# Designing a minibinder against LppE

The target was lipoprotein LppE from Mycobacteriaceae.

Target sequence: MRGAALWLPTAMAVVAASACSTPPSALGTRTAEVRIADGSAERFPVICNQYEWQWIIETPESDPGFTAIVNTGETVTAELVHLRGVDGFSGTFGRDVVGEGTARVDNGVFHISGTAFGGTEDDPAAMLDREFRISTDC

Starting binder, a 74-residue minibinder: SRFKAQVKFMAALKKAKDTANDKGASEKAFRKAVQEAQSAKDEYDKSKSADDPKLYKFTLSFGDVSVTFSFYLN

Folding the sequences together gives this model.
Amino acid sequence: MRGAALWLPTAMAVVAASACSTPPSALGTRTAEVRIADGSAERFPVICNQYEWQWIIETPESDPGFTAIVNTGETVTAELVHLRGVDGFSGTFGRDVVGEGTARVDNGVFHISGTAFGGTEDDPAAMLDREFRISTDC
Amino acid sequence: SRFKAQVKFMAALKKAKDTANDKGASEKAFRKAVQEAQSAKDEYDKSKSADDPKLYKFTLSFGDVSVTFSFYLN
Repeated sequence: MRGAALWLPTAMAVVAASACSTPPSALGTRTAEVRIADGSAERFPVICNQYEWQWIIETPESDPGFTAIVNTGETVTAELVHLRGVDGFSGTFGRDVVGEGTARVDNGVFHISGTAFGGTEDDPAAMLDREFRISTDC
Repeated sequence: SRFKAQVKFMAALKKAKDTANDKGASEKAFRKAVQEAQSAKDEYDKSKSADDPKLYKFTLSFGDVSVTFSFYLN
């Protein structure tokens, strides 16, 4: 009584994974964590360039992102921080000109913190000071 | 450069804000600080590229005098 029909589903799930090469990671770069005031830490890719004792630390994307400049001469000093749309804040620190900032390097990690003057997305009609903290393993 | 121009503009805005809040400041001092901020803004605007940035409007008041700066931070 009744032979079974052999249905061979030829489901060739050919995942041509060998044809799906990911591009080389342009993110062989390091990362930074940035915190504005008591907000959540945000993580960014960064490119760190050194010329003599000056380090320029920048996010590839401008907004959201940041630029920081640190000198590592006789003392480690924060020279400049521009924050652009980080946790809804955009602001500026420039040593001896606007805001406040310090930098240190511990075990190859840059720590840059201070106060920047700028504005927030929530109230762009008001300008204020906000604390920032940046750390990166350049 | 753009970074230096932005630092100068933000510093000038901060000075104008501080002058507006200084009970010992004169209207003349406030107007001078505002003029310096306007000059720094003009220099900053030369270097700025528009890239879907956010518009900021910052209003300062000294007595009956009110000044509004409109600018992008990028």

Every structure and binding outcome here is a computer prediction, not a measurement.

## A binder loop and the patch around target F117

Round 1 made the substitution D51K, reversing the charge of a binder loop residue that had no persistent contact with the target. Computed against the starting design, the outcome was flat for binding. The lysine found no partner either, which probably explains the indifference to charge. The starting design remained the running best.

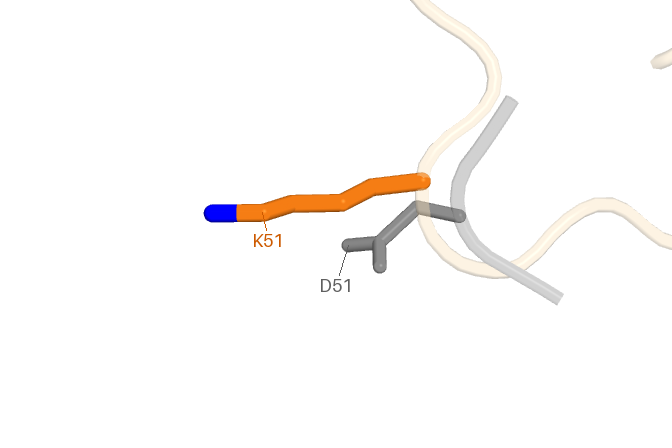
D51K, with no target residue near enough to draw; close-ups show the old side chain in gray, the new one in orange and target residues in blue. Throughout, dashed lines are the polar contacts of just the one model drawn; the text follows the consensus of the predictions, so the two can differ.

Round 2 tried K17Y in the binder's first helix, where the lysine lay against target F117 and hydrogen bonded to the backbone of target M127. With tyrosine in the binder, predicted affinity fell. The ring only grazed those residues and the hydrogen bond was gone. Lysine apparently suited the spot because its flexible stem could cover a ring while its amine reached a backbone carbonyl.

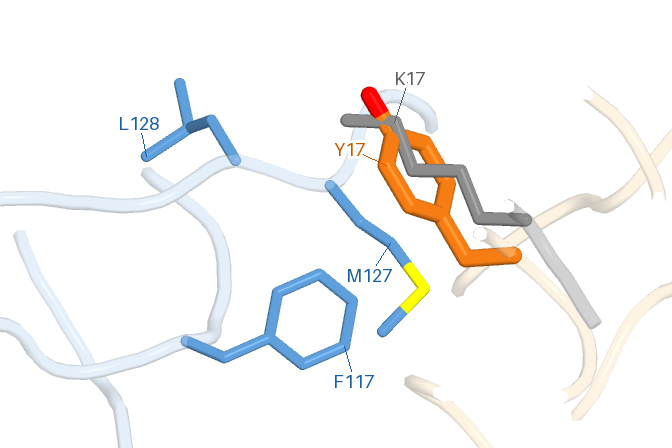
K17Y beside target F117, M127 and L128.

Round 3 enlarged a neighbor in that helix with L13F. The leucine had only brushed target F117 and M127. The predicted effect on binding, judged against the running best, was a reduction. Yet the phenylalanine settled against both residues, and binder F58 picked up target A125. The contacts do not explain the loss, and K17Y and L13F were both left behind.

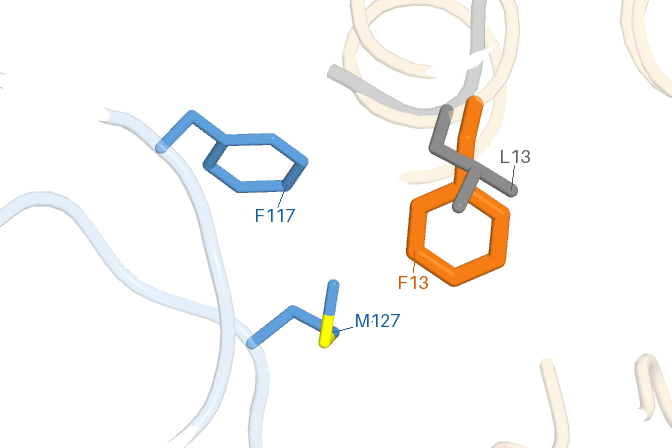
L13F beside target F117 and M127.

Round 4 combined F3G/K14I/K17R/K57G. In the binder's helix, F3 rested on target T67, L80 and H82, while K14 and K17 both leaned on target F117, K14 also forming a salt bridge with target D129. Binder K57, in the first strand, skimmed target P124 to A126. Predicted binding dropped sharply, and the binder could no longer be placed reliably. Losing both an aromatic anchor and the salt bridge was a plausible cause, but no single substitution could be blamed.

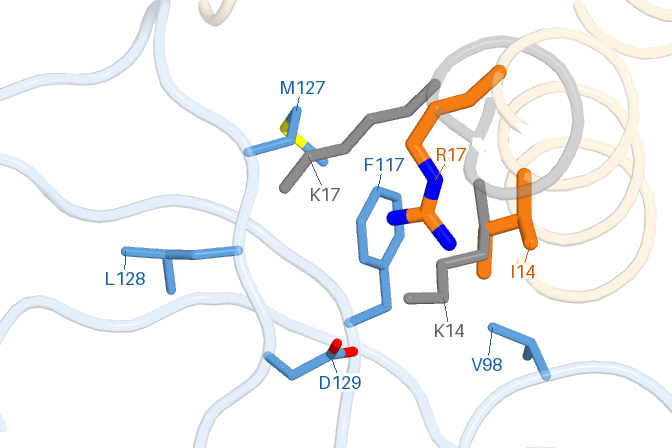
K14I and K17R with target V98, F117, M127, L128 and D129.

## The binder's first strand and the start of its helix

Round 5 tested Y56Q in the binder's first strand. The tyrosine lay against target G119 and P124 and hydrogen bonded to target S90. The predicted call was unfavorable. Glutamine kept only a faint touch on P124, suggesting that a polar group could not stand in for a broad ring over glycine and proline. The starting design still stood.

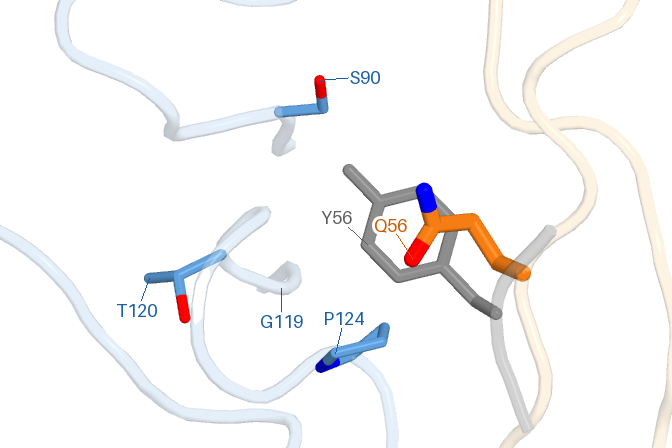
Y56Q with target S90, G119, T120 and P124.

Round 6 made F3L, replacing the binder ring that covered target T67, L80 and H82. Computed against the running best, the outcome was positive for binding, and F3L was carried forward. In this model the leucine held only H82, so extra contact was not the reason. A smaller hydrophobic side chain may have let the helix sit more comfortably on the target's strands.

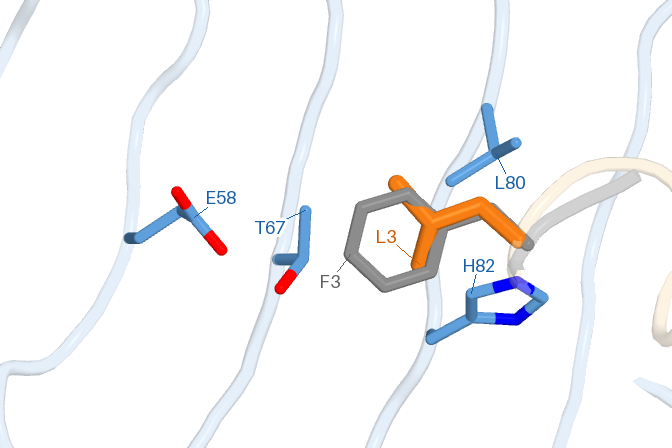
F3L with target E58, T67, L80 and H82.

Round 7 tried V7H one helical turn along, where the binder's valine nestled among target L80, T92, G94 and V97. With histidine there, predicted affinity fell steeply. It kept L80 and T92 but lost G94 and V97, and binder A11 came away from target V98. Binder L3 gained target L80 and binder K57 gained a backbone hydrogen bond to target P124, evidently without compensating. The hollow seemed too snug for a larger, polar ring.

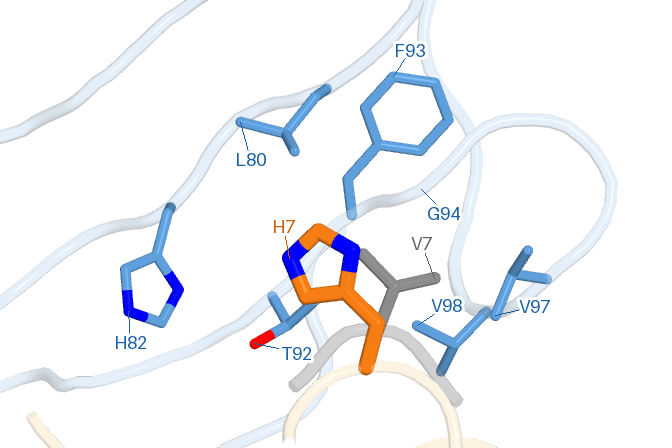
V7H among target L80, H82, T92, G94, V97 and V98.

Round 8 made L3Y, exchanging the binder leucine that sat against target H82. The predicted effect, judged against the running best, was a large reduction. Tyrosine reached target L80 as well as H82, while binder Y56 traded target P124 for S90. With leucine ahead of phenylalanine and tyrosine well behind leucine, I would infer that the site disliked bulk, and perhaps a poorly satisfied hydroxyl too. Leucine stayed.

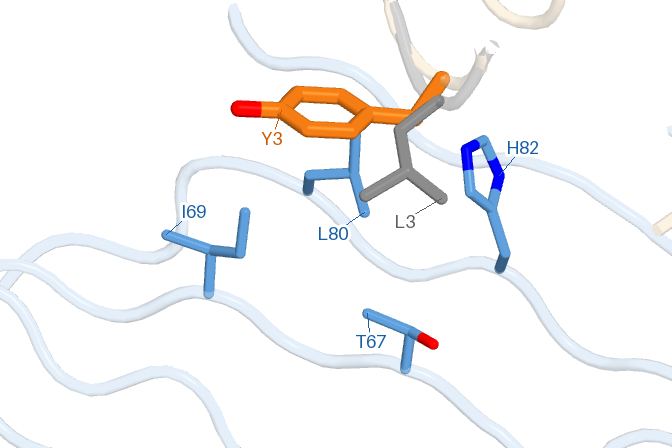
L3Y with target T67, I69, L80 and H82.

## The middle of the helix, over target V97 and V98

Round 9 combined M10F/A11H/K17M/K54M. Binder M10 spanned target T92, F117 and M127, and binder A11 faced target V97 and V98. Binder K17 had its F117 contact and its hydrogen bond to M127, while binder K54, in a loop, lay along target E121 and P124. Predicted binding dropped a long way, and the set was discarded.

F10 lost T92, H11 hydrogen bonded to the V97 backbone but lost V98, M17 could not make the lysine's hydrogen bond, and M54 kept only E121. Binder K57 again bonded to the target P124 backbone. Adjacent rings may have crowded the helix face, though the substitutions could not be separated.

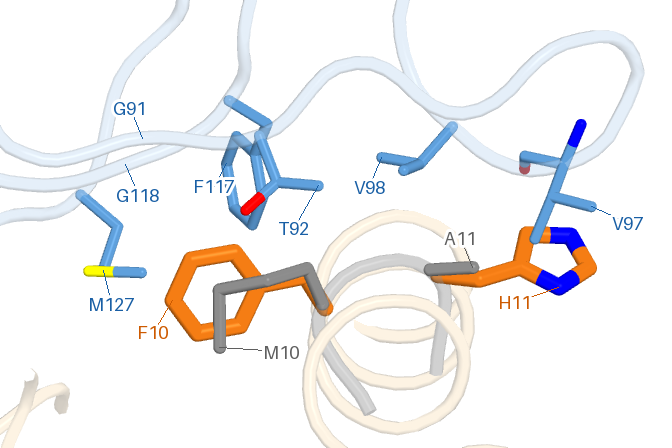
M10F and A11H with target T92, V97, V98, F117 and M127.

Round 10 made A11G, removing the binder methyl group that met target V97 and V98. The predicted call was favorable, and G11 joined L3 in the running best. Glycine made only glancing contact with the valines. Since it usually costs helix stability, the gain may have come from relieving a tight approach, although the contacts alone did not establish that.

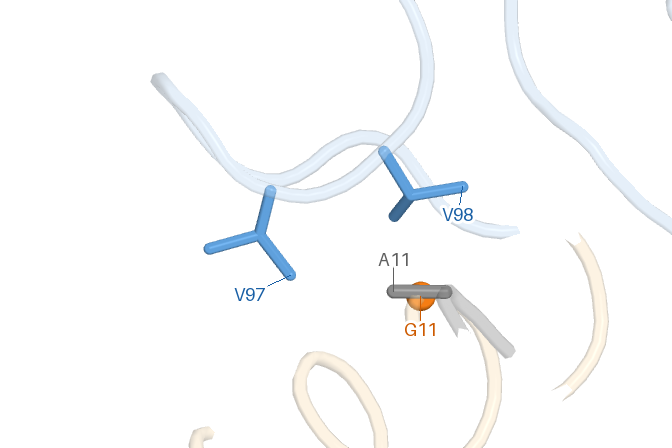
A11G facing target V97 and V98.

## The binder's strands and the target loop around P124

Round 11 introduced S70E in the binder's second strand, where the serine made no lasting contact with the target. Computed against the running best, the result was flat for binding. Glutamate also stayed clear of the target, so the added charge probably had nothing to act on, and it was not kept.

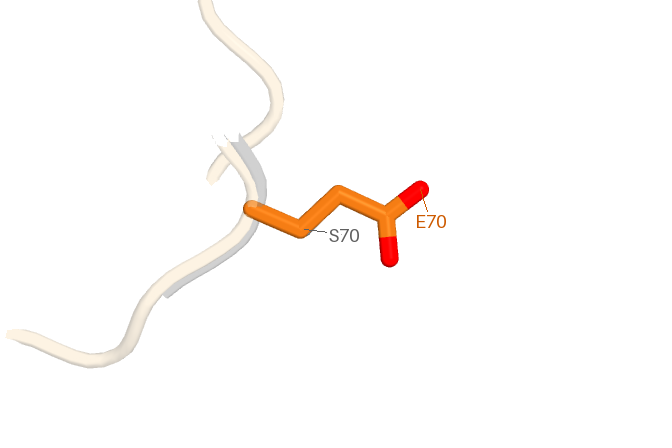
S70E, with no target residue close enough to draw.

Round 12 tried K57T, at a binder lysine that just brushed target P124 and A125. With threonine in place, predicted affinity held. Residue 57 now made a backbone-to-backbone hydrogen bond with P124. Threonine favors strand geometry and may have helped align that bond, but it brought no clear gain, and the running best kept its lysine.

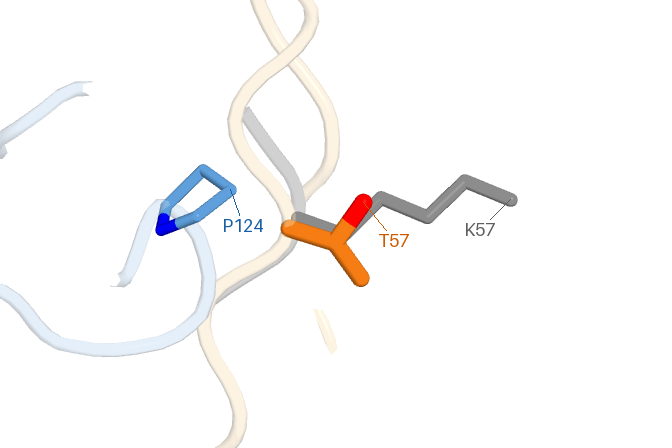
K57T beside target P124.

Round 13 combined Q6S/K54Y/K57S/F71Q. Binder Q6, in the helix, lay against target H82 and hydrogen bonded to target T92. Binder K54 grazed target E121, binder K57 grazed target P124 and A125, and binder F71, in the second strand, rested on target M127. Predicted binding dropped heavily, so none was kept.

Both serines made only slight contact, and Q71 left the target. Y54 reached target D63 and G85, hydrogen bonding to the aspartate, and binder K17 leaned on M127. Meanwhile binder L3 lost target T67 and a backbone hydrogen bond to H82, and binder V7 lost target G94. The helix seemed to have been unseated, though by which substitution was unclear.

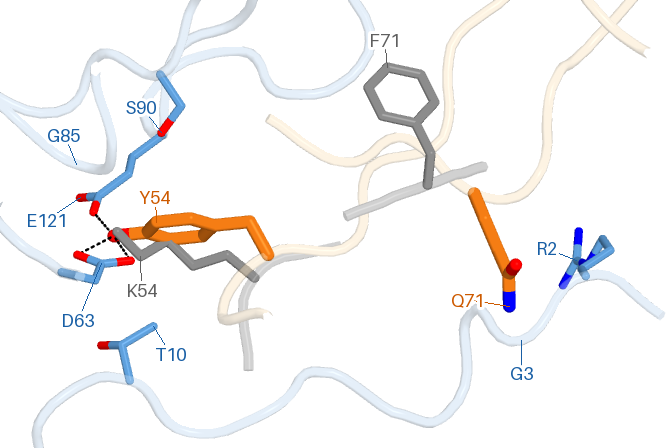
K54Y and F71Q, with the old binder laid onto the new pose, and target residues including D63, G85, S90 and E121.

Round 14 tested F58R, replacing a phenylalanine in the binder's first strand that lay against target M127. The predicted call was unfavorable, and F58 stayed. Arginine hydrogen bonded to the backbone of target P124 and A126 and lay along P124, A125 and M127. Binder K17 and L60 also met M127, and binder Y56 met target S90. However, binder Q6 and V7 lost their hold on target T92, and binder M10 lost M127. The new interactions at the loop apparently came at the expense of the helix.

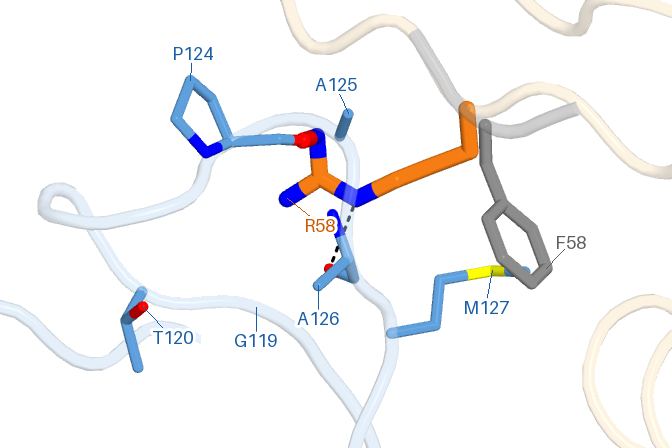
F58R with target residues including P124, A125, A126 and M127.

## The helix face and the flanking loops

Round 15 combined L3D/K8Y/M10E/L73A. Binder L3 contacted target T67 and H82, with a backbone hydrogen bond to the latter, and binder K8 skimmed target V97. Binder M10 bridged target T92, F117 and M127, while binder L73, near the C terminus, touched target S90. Computed against the running best, the outcome was strongly negative for binding, and the set was dropped.

D3 kept only H82, Y8 still just skimmed V97, E10 retained only a hydrogen bond to T92, and A73 lost contact. Binder Q6 lost its bond to T92 and binder Y56 left target G119 and P124, while binder N74 found target S62 and R84. Putting carboxylates into hydrophobic positions was the likeliest cost, though neither was tested alone.

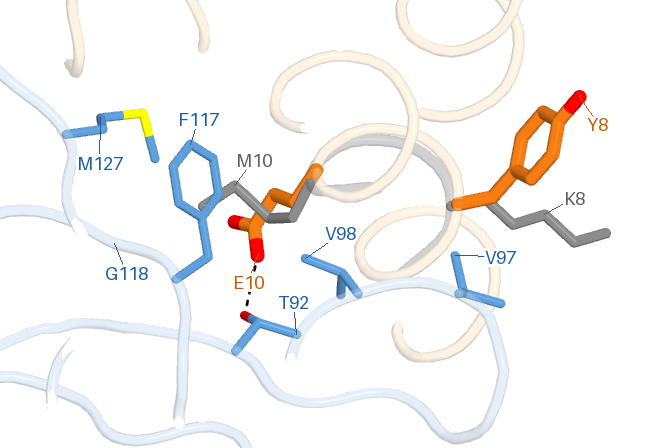
M10E and K8Y with target T92, V97, V98, F117 and M127.

Round 16 made Q6I/D52S/K54T/K57T. Binder Q6 had its contact with target H82 and its hydrogen bond to target T92. Binder D52, in the loop, had no persistent partner, while binder K54 grazed target E121 and binder K57 grazed target P124 and A125. With these in the binder, predicted affinity rose, and all were carried forward.

I6 kept H82 without the hydrogen bond, S52 lightly touched target D63, and T54 brushed target T120, E121 and P124. T57 again made the backbone bond to P124. Binder L3 gained target L80 while giving up its backbone bond to H82, and binder M10 gained target V98. A more hydrophobic helix face may have seated better. K57T had been neutral alone, so the gain probably involved the other substitutions, but none could be singled out.

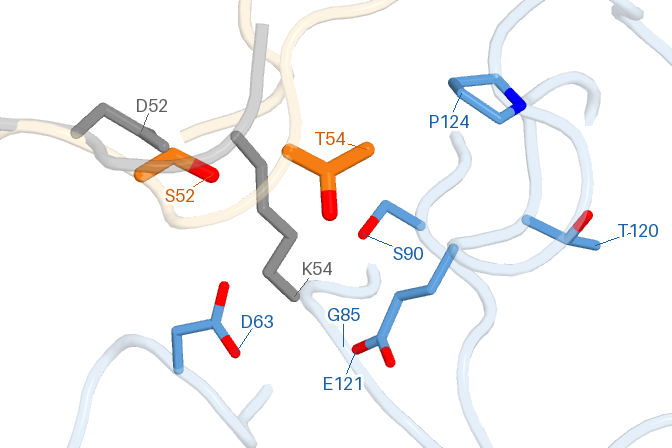
K54T and D52S with target D63, G85, S90, T120, E121 and P124.

Round 17 combined K17A/T54G/L55V/F58Y. Binder K17 still lay on target F117 and bonded to the target M127 backbone. Binder T54 brushed target T120, E121 and P124, binder L55 grazed P124, and binder F58 covered target A126 and M127. The predicted effect, judged against the running best, was a reduction, and the set was not kept. A17 and G54 lost the target, V55 still grazed P124, and Y58 kept only M127, although binder Y56 hydrogen bonded to target S90. Losing K17 was a reasonable suspect given round 2, but this round did not isolate it.

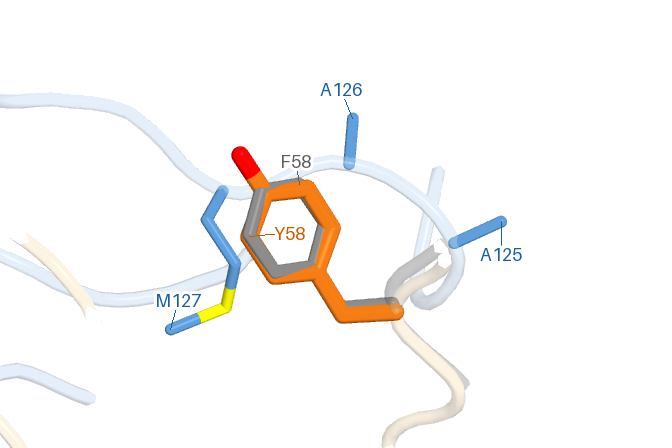
F58Y with target A125, A126 and M127.

## The final complex

The best design overall came from round 16 and carried F3L/Q6I/A11G/D52S/K54T/K57T. Its predicted binding was far better than that of the start, and its interface was modelled with confidence.

Final binder: SRLKAIVKFMGALKKAKDTANDKGASEKAFRKAVQEAQSAKDEYDKSKSADSPTLYTFTLSFGDVSVTFSFYLN

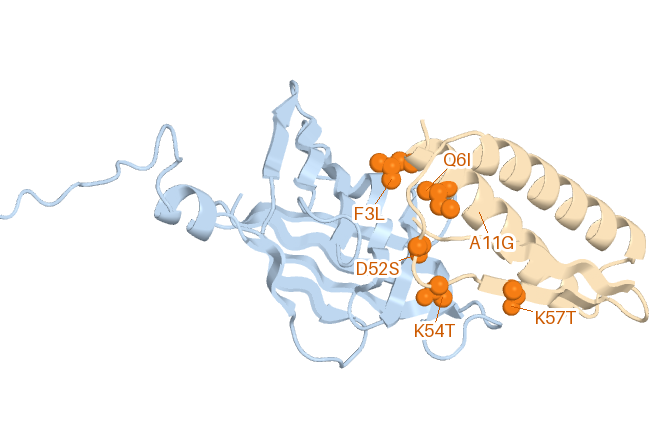
The whole final complex, with the target pale blue, the binder pale orange and side chains that differ from the start as orange spheres.

## What LppE wants from a binder

The predictions favored a helix with compact hydrophobic side chains against the target's strands. That meant leucine at binder position 3 over target T67, L80 and H82, valine at 7 in the hollow by target T92 and G94, and glycine at 11 opposite target V97 and V98. Binder M10 bridged target T92, V98, F117 and M127, and I6 lay against H82, though neither position was varied alone. Around F117, the favored design kept binder L13 and the lysines, with K14 pairing with target D129 and K17 reaching the M127 backbone.

On the binder's strands, the predictions favored aromatic rings: Y56 over target G119 and P124, and F58 against target M127, with F71 alongside it. Binder T57 added a backbone bond to P124 and L73 touched target S90, while charge changes at binder positions 51 and 70 made little difference.

The predictions argued against rings at binder positions 3, 7, 13 and 17, against replacing Y56 with glutamine or F58 with arginine, and, less certainly, against acidic residues on the hydrophobic helix face. They tended to reward a comfortable fit over added bulk or extra hydrogen bonds.